The site considered here, on a phage tail assembly protein from Acetobacteraceae, mixes exposed aromatic and proline rings with charged and amide side chains. A binder must cover the nonpolar surface while providing partners for the polar groups around it. All structures and binding outcomes below are computational predictions, and none has been measured.

Target sequence: MTKKNVKVIKFDEIEVGGVKYDNVTVRKPTFGEKYLPQKKFKTTPPSPEEFLDYQIQLACKITDLPVEVFMQLESNVGEEIIDFLN

Starting binder, a helical minibinder: SREERRKRTIKLFNKFARLMVLVERTRGVDPVLEQAAIKEALRVLQQTIAAAGEPPLTGIDENDVSEADLARMWVVGWRVKMAAAAQ

Here is the predicted structure of the unmutated complex.
């Protein structure tokens, strides 16, 4: 059962830098974590690329995953993490 | 419910945003994939708009999508997403 503020997502094992990963705990971002980085967008609305980068950086922050691990996740896992942000 | 509609709208917008990135990355490189990505982006955008309870976007020919059309798609999608996020 997924709690309102926390979710555990399991995935096929990934090894990065000798460390093995097969699940991640995802929390909700704080208000500041979600909205303060948006002030740095170059335009309003941001470009699609800038918005994607913002989502990846936020996802890594709330999972405590190295970006290298996040970028190796199967797309459905990465998408599930991103969906939880909202 | 309102919350379920909001979550679906934002989920669909995120898919649309990824497709728009794919359009940008395939432009000038892979025209077949670019056109497929544009058509799928428009389809998902219309789903996003419908999930938000709005009438469909009109005036775009999926077989002849201009730069102005792509810009309009993005602006509309962003507006719909921001309205949903504000609920």
């Amino acid at each position: 059962m997924t709690k309102k503020n926390v979710k555990v997502i399991k995935f096929d094992e990934i090894e990065v830098g000798g460390v093995k990963y097969d699940n991640v705990t995802v929390r909700k971002p704080t208000f500041g974590e979600k909205y303060l980085p948006q002030k740095k967008f170059k335009t309003t609305p941001p470009s699609p690329e800038e918005f994607l980068d913002y989502q990846i950086q936020l996802a890594c922050k709330i999972t405590d995953l190295p970006v290298e691990v996040f970028m190796q996740l199967e797309s459905n896992v990465g998408e599930e993490i991103i969906d939880f942000l909202n | 419910s309102r919350e379920e509609r909001r979550k679906r709208t934002i989920k669909l917008f995120n898919k649309f945003a990824r497709l728009m990135v794919l359009v940008e990355r395939t432009r000038g490189v892979d025209p077949v994939l670019e056109q497929a990505a544009i058509k799928e982006a428009l389809r998902v955008l219309q789903q996003t708009i419908a999930a938000a309870g709005e009438p469909p976007l009109t005036g775009i020919d999926e077989n002849d999508v201009s730069e102005a059309d792509l810009a309009r798609m993005w602006v509309v999608g962003w507006r719909v997403k921001m309205a949903a996020a504000a609920q």

Each variant is built on the reference, the best design up to that point, and compared with it. Replacements are always in the binder.

## Arg25Tyr

The Arg25Tyr variant shows greatly reduced predicted binding. Arg25, in helix 1, forms a salt bridge with target Glu49, which a neutral phenol cannot reproduce. The variant has no reliable modelled placement on the target, suggesting that this charge pair matters.

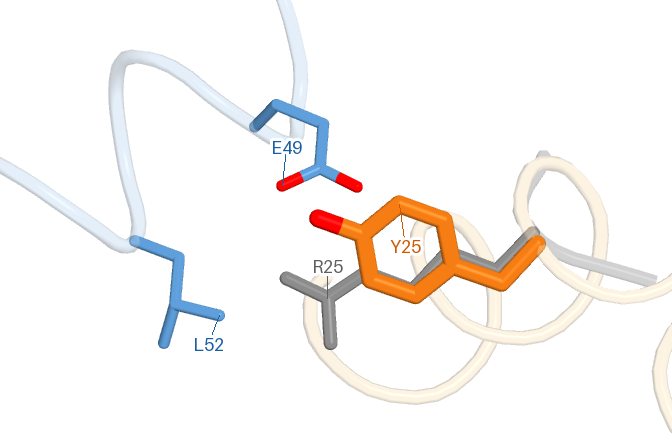
Arg25Tyr overlaid on the reference pose near target Glu49 and Leu52, with the old side chain gray, the new one orange and target residues blue. Only one of the repeated predictions is pictured each time, with dashes for its possible hydrogen bonds; only those that persist from model to model count as bonds in the text.

## Asn14Asp

Asn14Asp is expected to leave binding about as it is. Both side chains, similar in size, hydrogen-bond from helix 1 to target Gln55. Aspartate adds a hydrogen bond to target Asn86 but brings negative charge near target Asp83, and these effects may cancel. Asn14 stays.

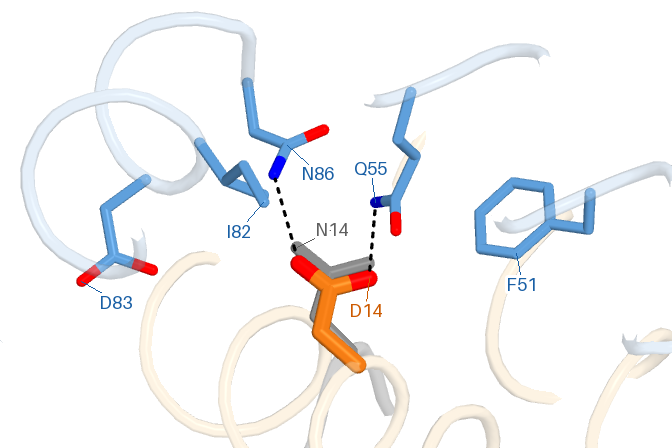
Asn14Asp with target Gln55, Asp83 and Asn86.

## Phe13Tyr

With Phe13Tyr installed, the design is predicted to be a far inferior binder. Phe13, in helix 1, rests against target Phe51, whereas the variant cannot be placed with confidence. The added hydroxyl may be poorly accommodated in this nonpolar contact.

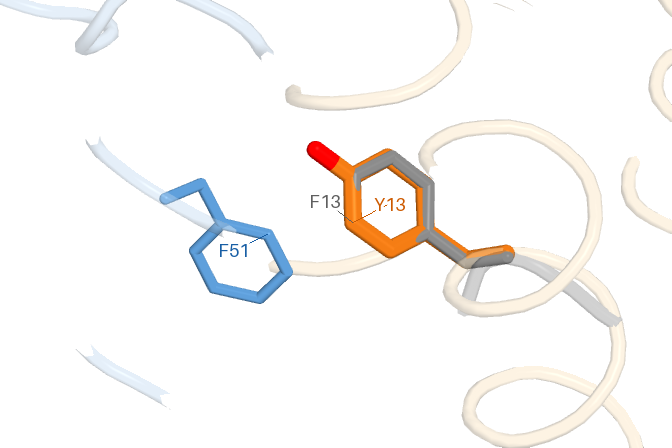
Phe13Tyr overlaid on the reference pose beside target Phe51.

## Val21Phe/Glu24Asp

Taken together, Val21Phe/Glu24Asp appears in the model to disfavor binding strongly. In helix 1, Val21 fits against target Pro48, Glu49 and Leu52, and Glu24 also touches Pro48. No dependable complex emerges. The larger ring may crowd the site, or the shorter acid may lose packing; the two effects cannot be separated.

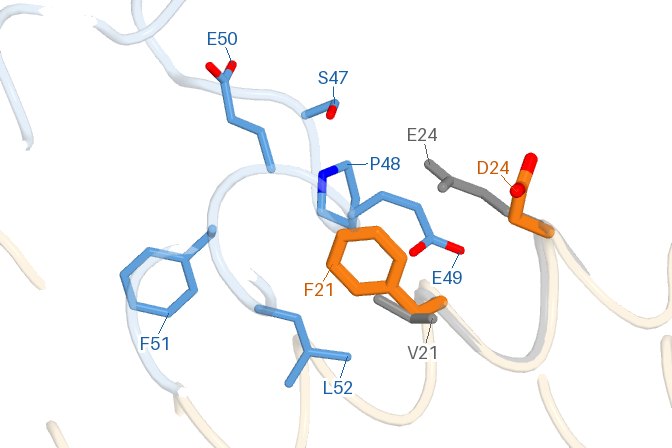
Val21Phe/Glu24Asp overlaid on the reference pose near target Pro48, Glu49 and Leu52.

## Asn14His

Carrying Asn14His, the binder forms a predicted interaction much weaker than that of the reference. Histidine keeps the hydrogen bond to target Gln55 and adds packing against target Phe51 and Ile82, while binder Arg6 reaches the backbone of target Asn86. These gains do not explain the loss, although the ring may be too bulky here.

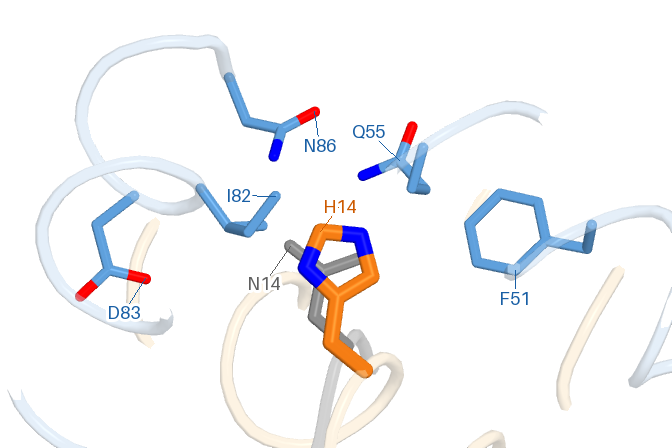
Asn14His with target Phe51, Gln55 and Ile82.

## Phe13Val/Lys81Tyr

For the Phe13Val/Lys81Tyr variant, predicted affinity falls sharply. Position 13 and position 81, in helix 3, both still touch target Phe51, and tyrosine adds a hydrogen bond to target Asn86. However, the binder shifts, separating its Arg18 from target Glu79 and its Glu24 from target Pro48. Either change in size could cause this displacement.

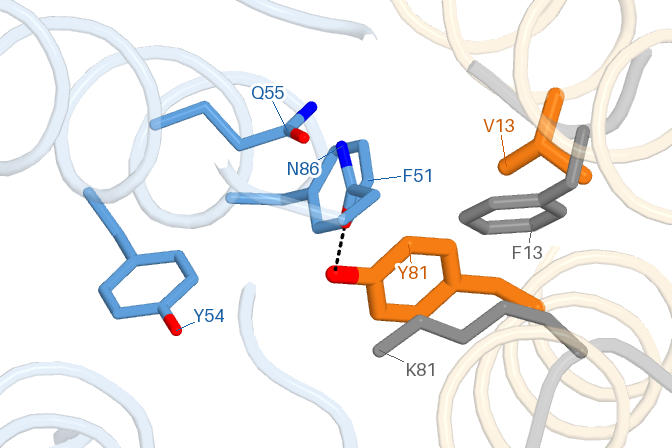
Phe13Val/Lys81Tyr with target Phe51 and Asn86.

## Phe13Asn

The Phe13Asn variant shows much poorer computed binding. A small amide takes the place of the ring against target Phe51, and the binder's position becomes uncertain. Together with the tyrosine result, this suggests a need for a large, fully nonpolar side chain.

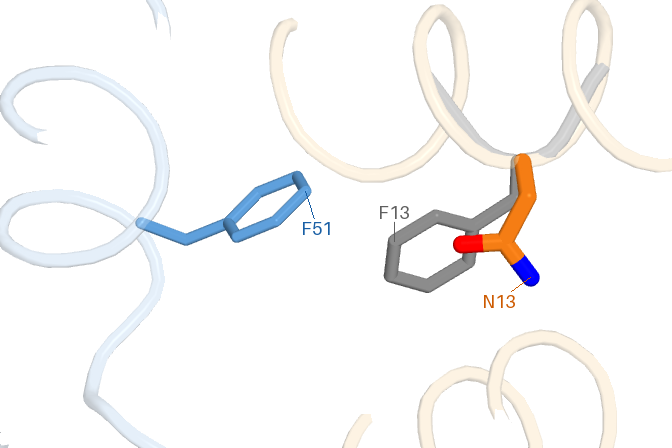
Phe13Asn overlaid on the reference pose beside target Phe51.

## Ala17Ser/Ala85Asp

Ala17Ser/Ala85Asp is expected to improve binding. Serine preserves the small helix 1 contact with target Phe51. In helix 3, Ala85 has no stable partner, whereas aspartate grazes target Lys34 and Tyr35; binder Trp78 also gains contact with target Phe41. An acid near the lysine plausibly helps, but neither replacement is tested alone. Both enter the reference.

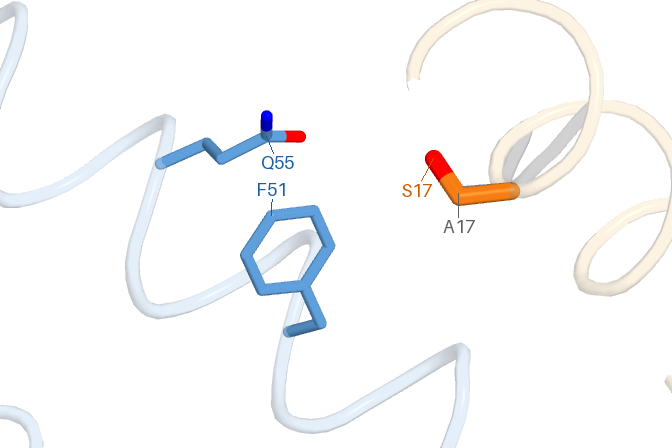
Ala17Ser with target Phe51 and Gln55.

## Arg6Lys/Val75Ile

With Arg6Lys/Val75Ile installed, the design is predicted to bind far less well. Lysine loses the marginal contact of helix 1 with target Asn86. The binder moves, and position 75, in helix 3, leaves target Pro45 for target Asp53 and Gln57. Both replacements are conservative, and the contacts do not reveal which drives the rearrangement.

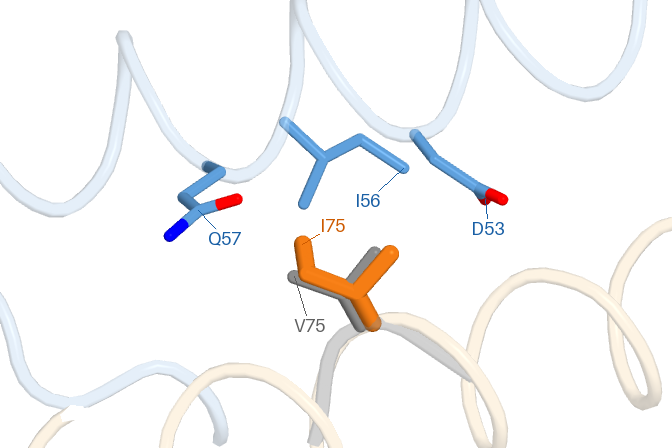
Val75Ile with target Asp53, Ile56 and Gln57, the earlier binder overlaid on the new pose.

## Thr58Gln

Taken on its own, Thr58Gln appears roughly binding-neutral in the model. Neither side chain at this loop position makes a persistent target contact, consistent with a tolerated polar exchange away from the interface. Thr58 is retained.

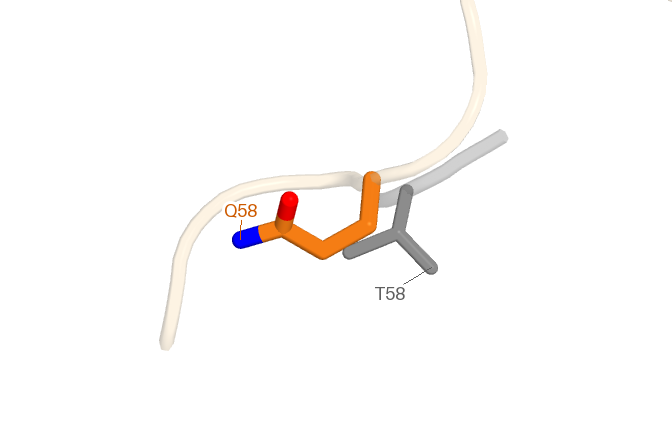
Thr58Gln, with no target residue close enough to be drawn.

## Phe13Leu/Ser17Lys

Carrying Phe13Leu/Ser17Lys, the binder forms a far weaker predicted interaction than the reference. Both original residues touch target Phe51, and the variant finds no convincing placement. Leucine removes an aromatic ring while lysine introduces a long, charged chain, and either could disrupt this patch.

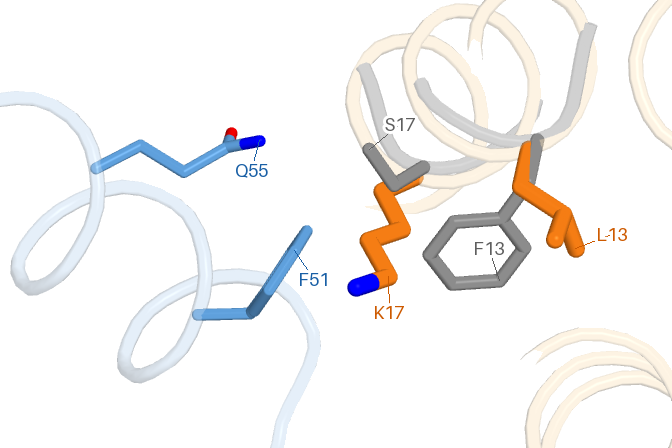
Phe13Leu/Ser17Lys overlaid on the reference pose near target Phe51 and Gln55.

## Glu34Arg/Val75Asp

For the Glu34Arg/Val75Asp variant, predicted affinity rises. Binder position 34, in helix 2, has no lasting target contact before or after, and Asp75 only brushes target Pro45, against which valine packs. The contacts do not account for the gain, which might reflect altered charge distribution within the binder. Both replacements are carried forward.

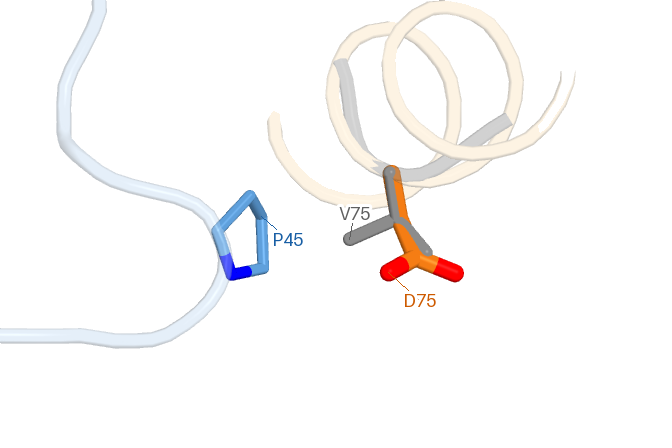
Val75Asp beside target Pro45.

## Glu24Leu

The Glu24Leu variant shows reduced predicted binding. Leucine keeps the contact with target Pro48 and removes a negative charge near target Glu49, but forfeits the hydrogen bond that Glu24 now makes to the Glu49 backbone. Binder Arg18 also loses its contacts with target Leu52 and Gln55. The polar link seems to outweigh the charge repulsion.

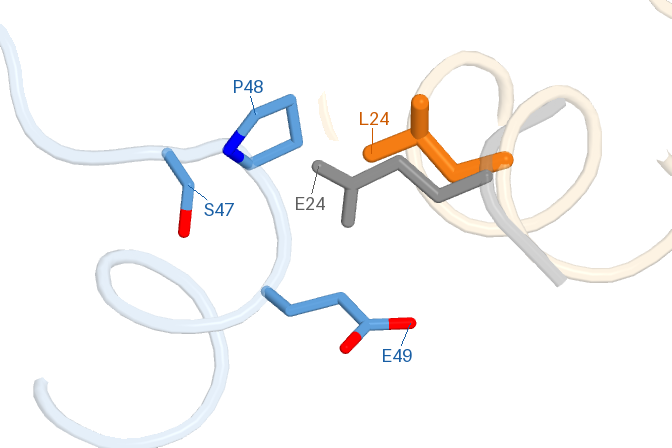
Glu24Leu with target Ser47, Pro48 and Glu49.

## Arg18Lys/Asp85Glu

Arg18Lys/Asp85Glu is expected to weaken binding. Arg18, in helix 1, packs against target Leu52, hydrogen-bonds to Gln55 and forms a salt bridge with Glu79; lysine keeps only packing against Glu79. Asp85 by now has a salt bridge with target Lys34, which glutamate preserves. Loss of the branched guanidinium group is the likelier cause, though it is not isolated.

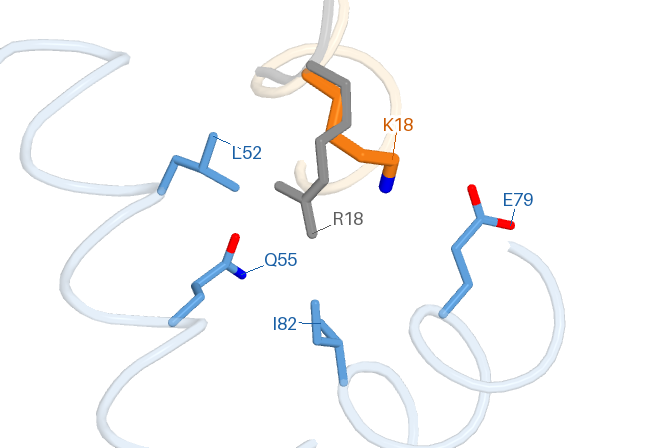
Arg18Lys with target Leu52, Gln55 and Glu79.

## Lys81His

With Lys81His installed, the design is predicted to be a superior binder. Histidine maintains the contact with target Phe51, and binder Asp85 gains a hydrogen bond to target Asn86. A compact, largely neutral ring may suit the aromatic neighbor better than lysine and leave Asp85 freer to engage the target. This variant becomes the reference.

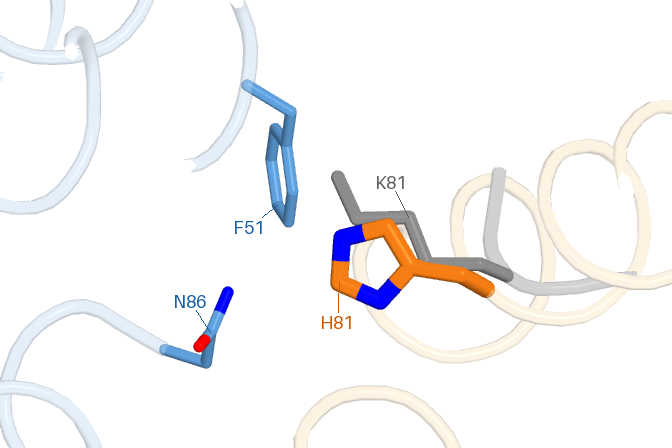
Lys81His with target Phe51 and Asn86.

## Met82His/Asp85Lys

As a pair, Met82His/Asp85Lys appears in the model to disfavor binding heavily. Met82, in helix 3, only skims target Gln38, whereas Asp85 engages target Lys34 and Asn86. No well-defined complex is obtained. Putting a positive charge opposite Lys34 is a plausible cause, although His82 may contribute.

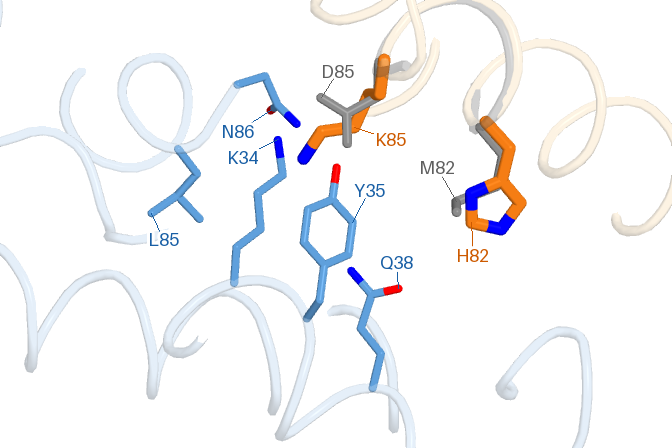
Met82His/Asp85Lys overlaid on the reference pose near target Lys34, Gln38 and Asn86.

## Asn14His/Asp85Phe

Carrying Asn14His/Asp85Phe, the binder forms a predicted interaction well below that of the reference. His14 again contacts target Gln55 and Phe51. Phe85 packs against target Lys34 and Tyr35 but gives up the salt bridge and the hydrogen bond to Asn86, and binder Glu24 loses its bond to the target Glu49 backbone. Since Asn14His alone is strongly unfavorable in the earlier prediction, the share due to Phe85 is unclear.

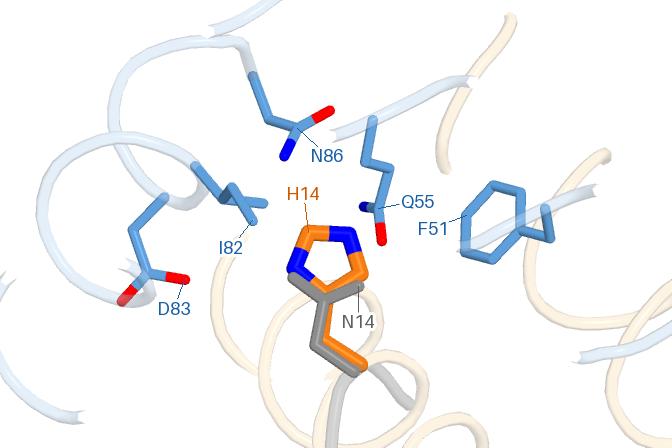
Asn14His with target Phe51, Gln55 and Ile82.

## Final design and requirements of the site

The best design carries Ala17Ser/Glu34Arg/Val75Asp/Lys81His/Ala85Asp. It is predicted to bind far better than the starting design, with a confidently modelled interface.

Final sequence: SREERRKRTIKLFNKFSRLMVLVERTRGVDPVLRQAAIKEALRVLQQTIAAAGEPPLTGIDENDVSEADLARMWDVGWRVHMAADAQ

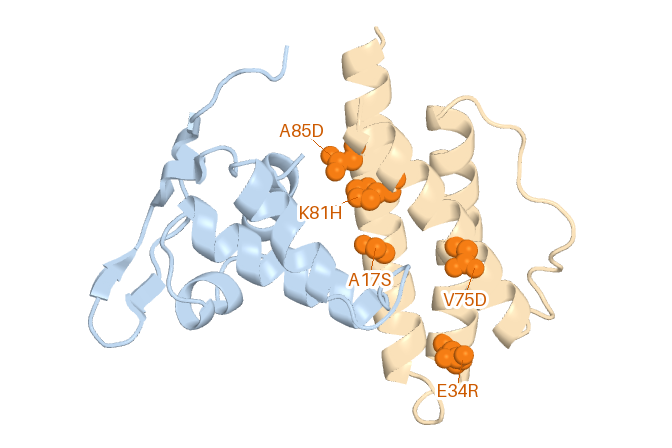
The final complex, with the target pale blue, the binder pale orange and side chains that differ from the start as orange spheres.

The predictions favor a close-fitting core from helices 1 and 3. Binder Phe13 and His81 meet target Phe51, while Met20 and Val21 cover target Pro48. Binder Trp74 and Trp78 span Phe51 and the target's proline-rich loop, although neither they nor Met20 are varied here. Phenylalanine is preferred at position 13 and histidine over lysine at 81, and the better designs keep small residues at 17 and 21.

Around this core, the predictions favor binder arginines at 18 and 25 facing target Glu79 and Glu49, an asparagine-sized polar group at 14 for target Gln55, glutamate at 24 for the target Glu49 backbone, and aspartate at 85 for target Lys34 and Asn86. They argue against added polarity at 13, histidine at 14 and trading these polar links for nonpolar packing. With less certainty, because the evidence comes from paired replacements, they also disfavor bulk at 17 or 21 and positive charge at 85.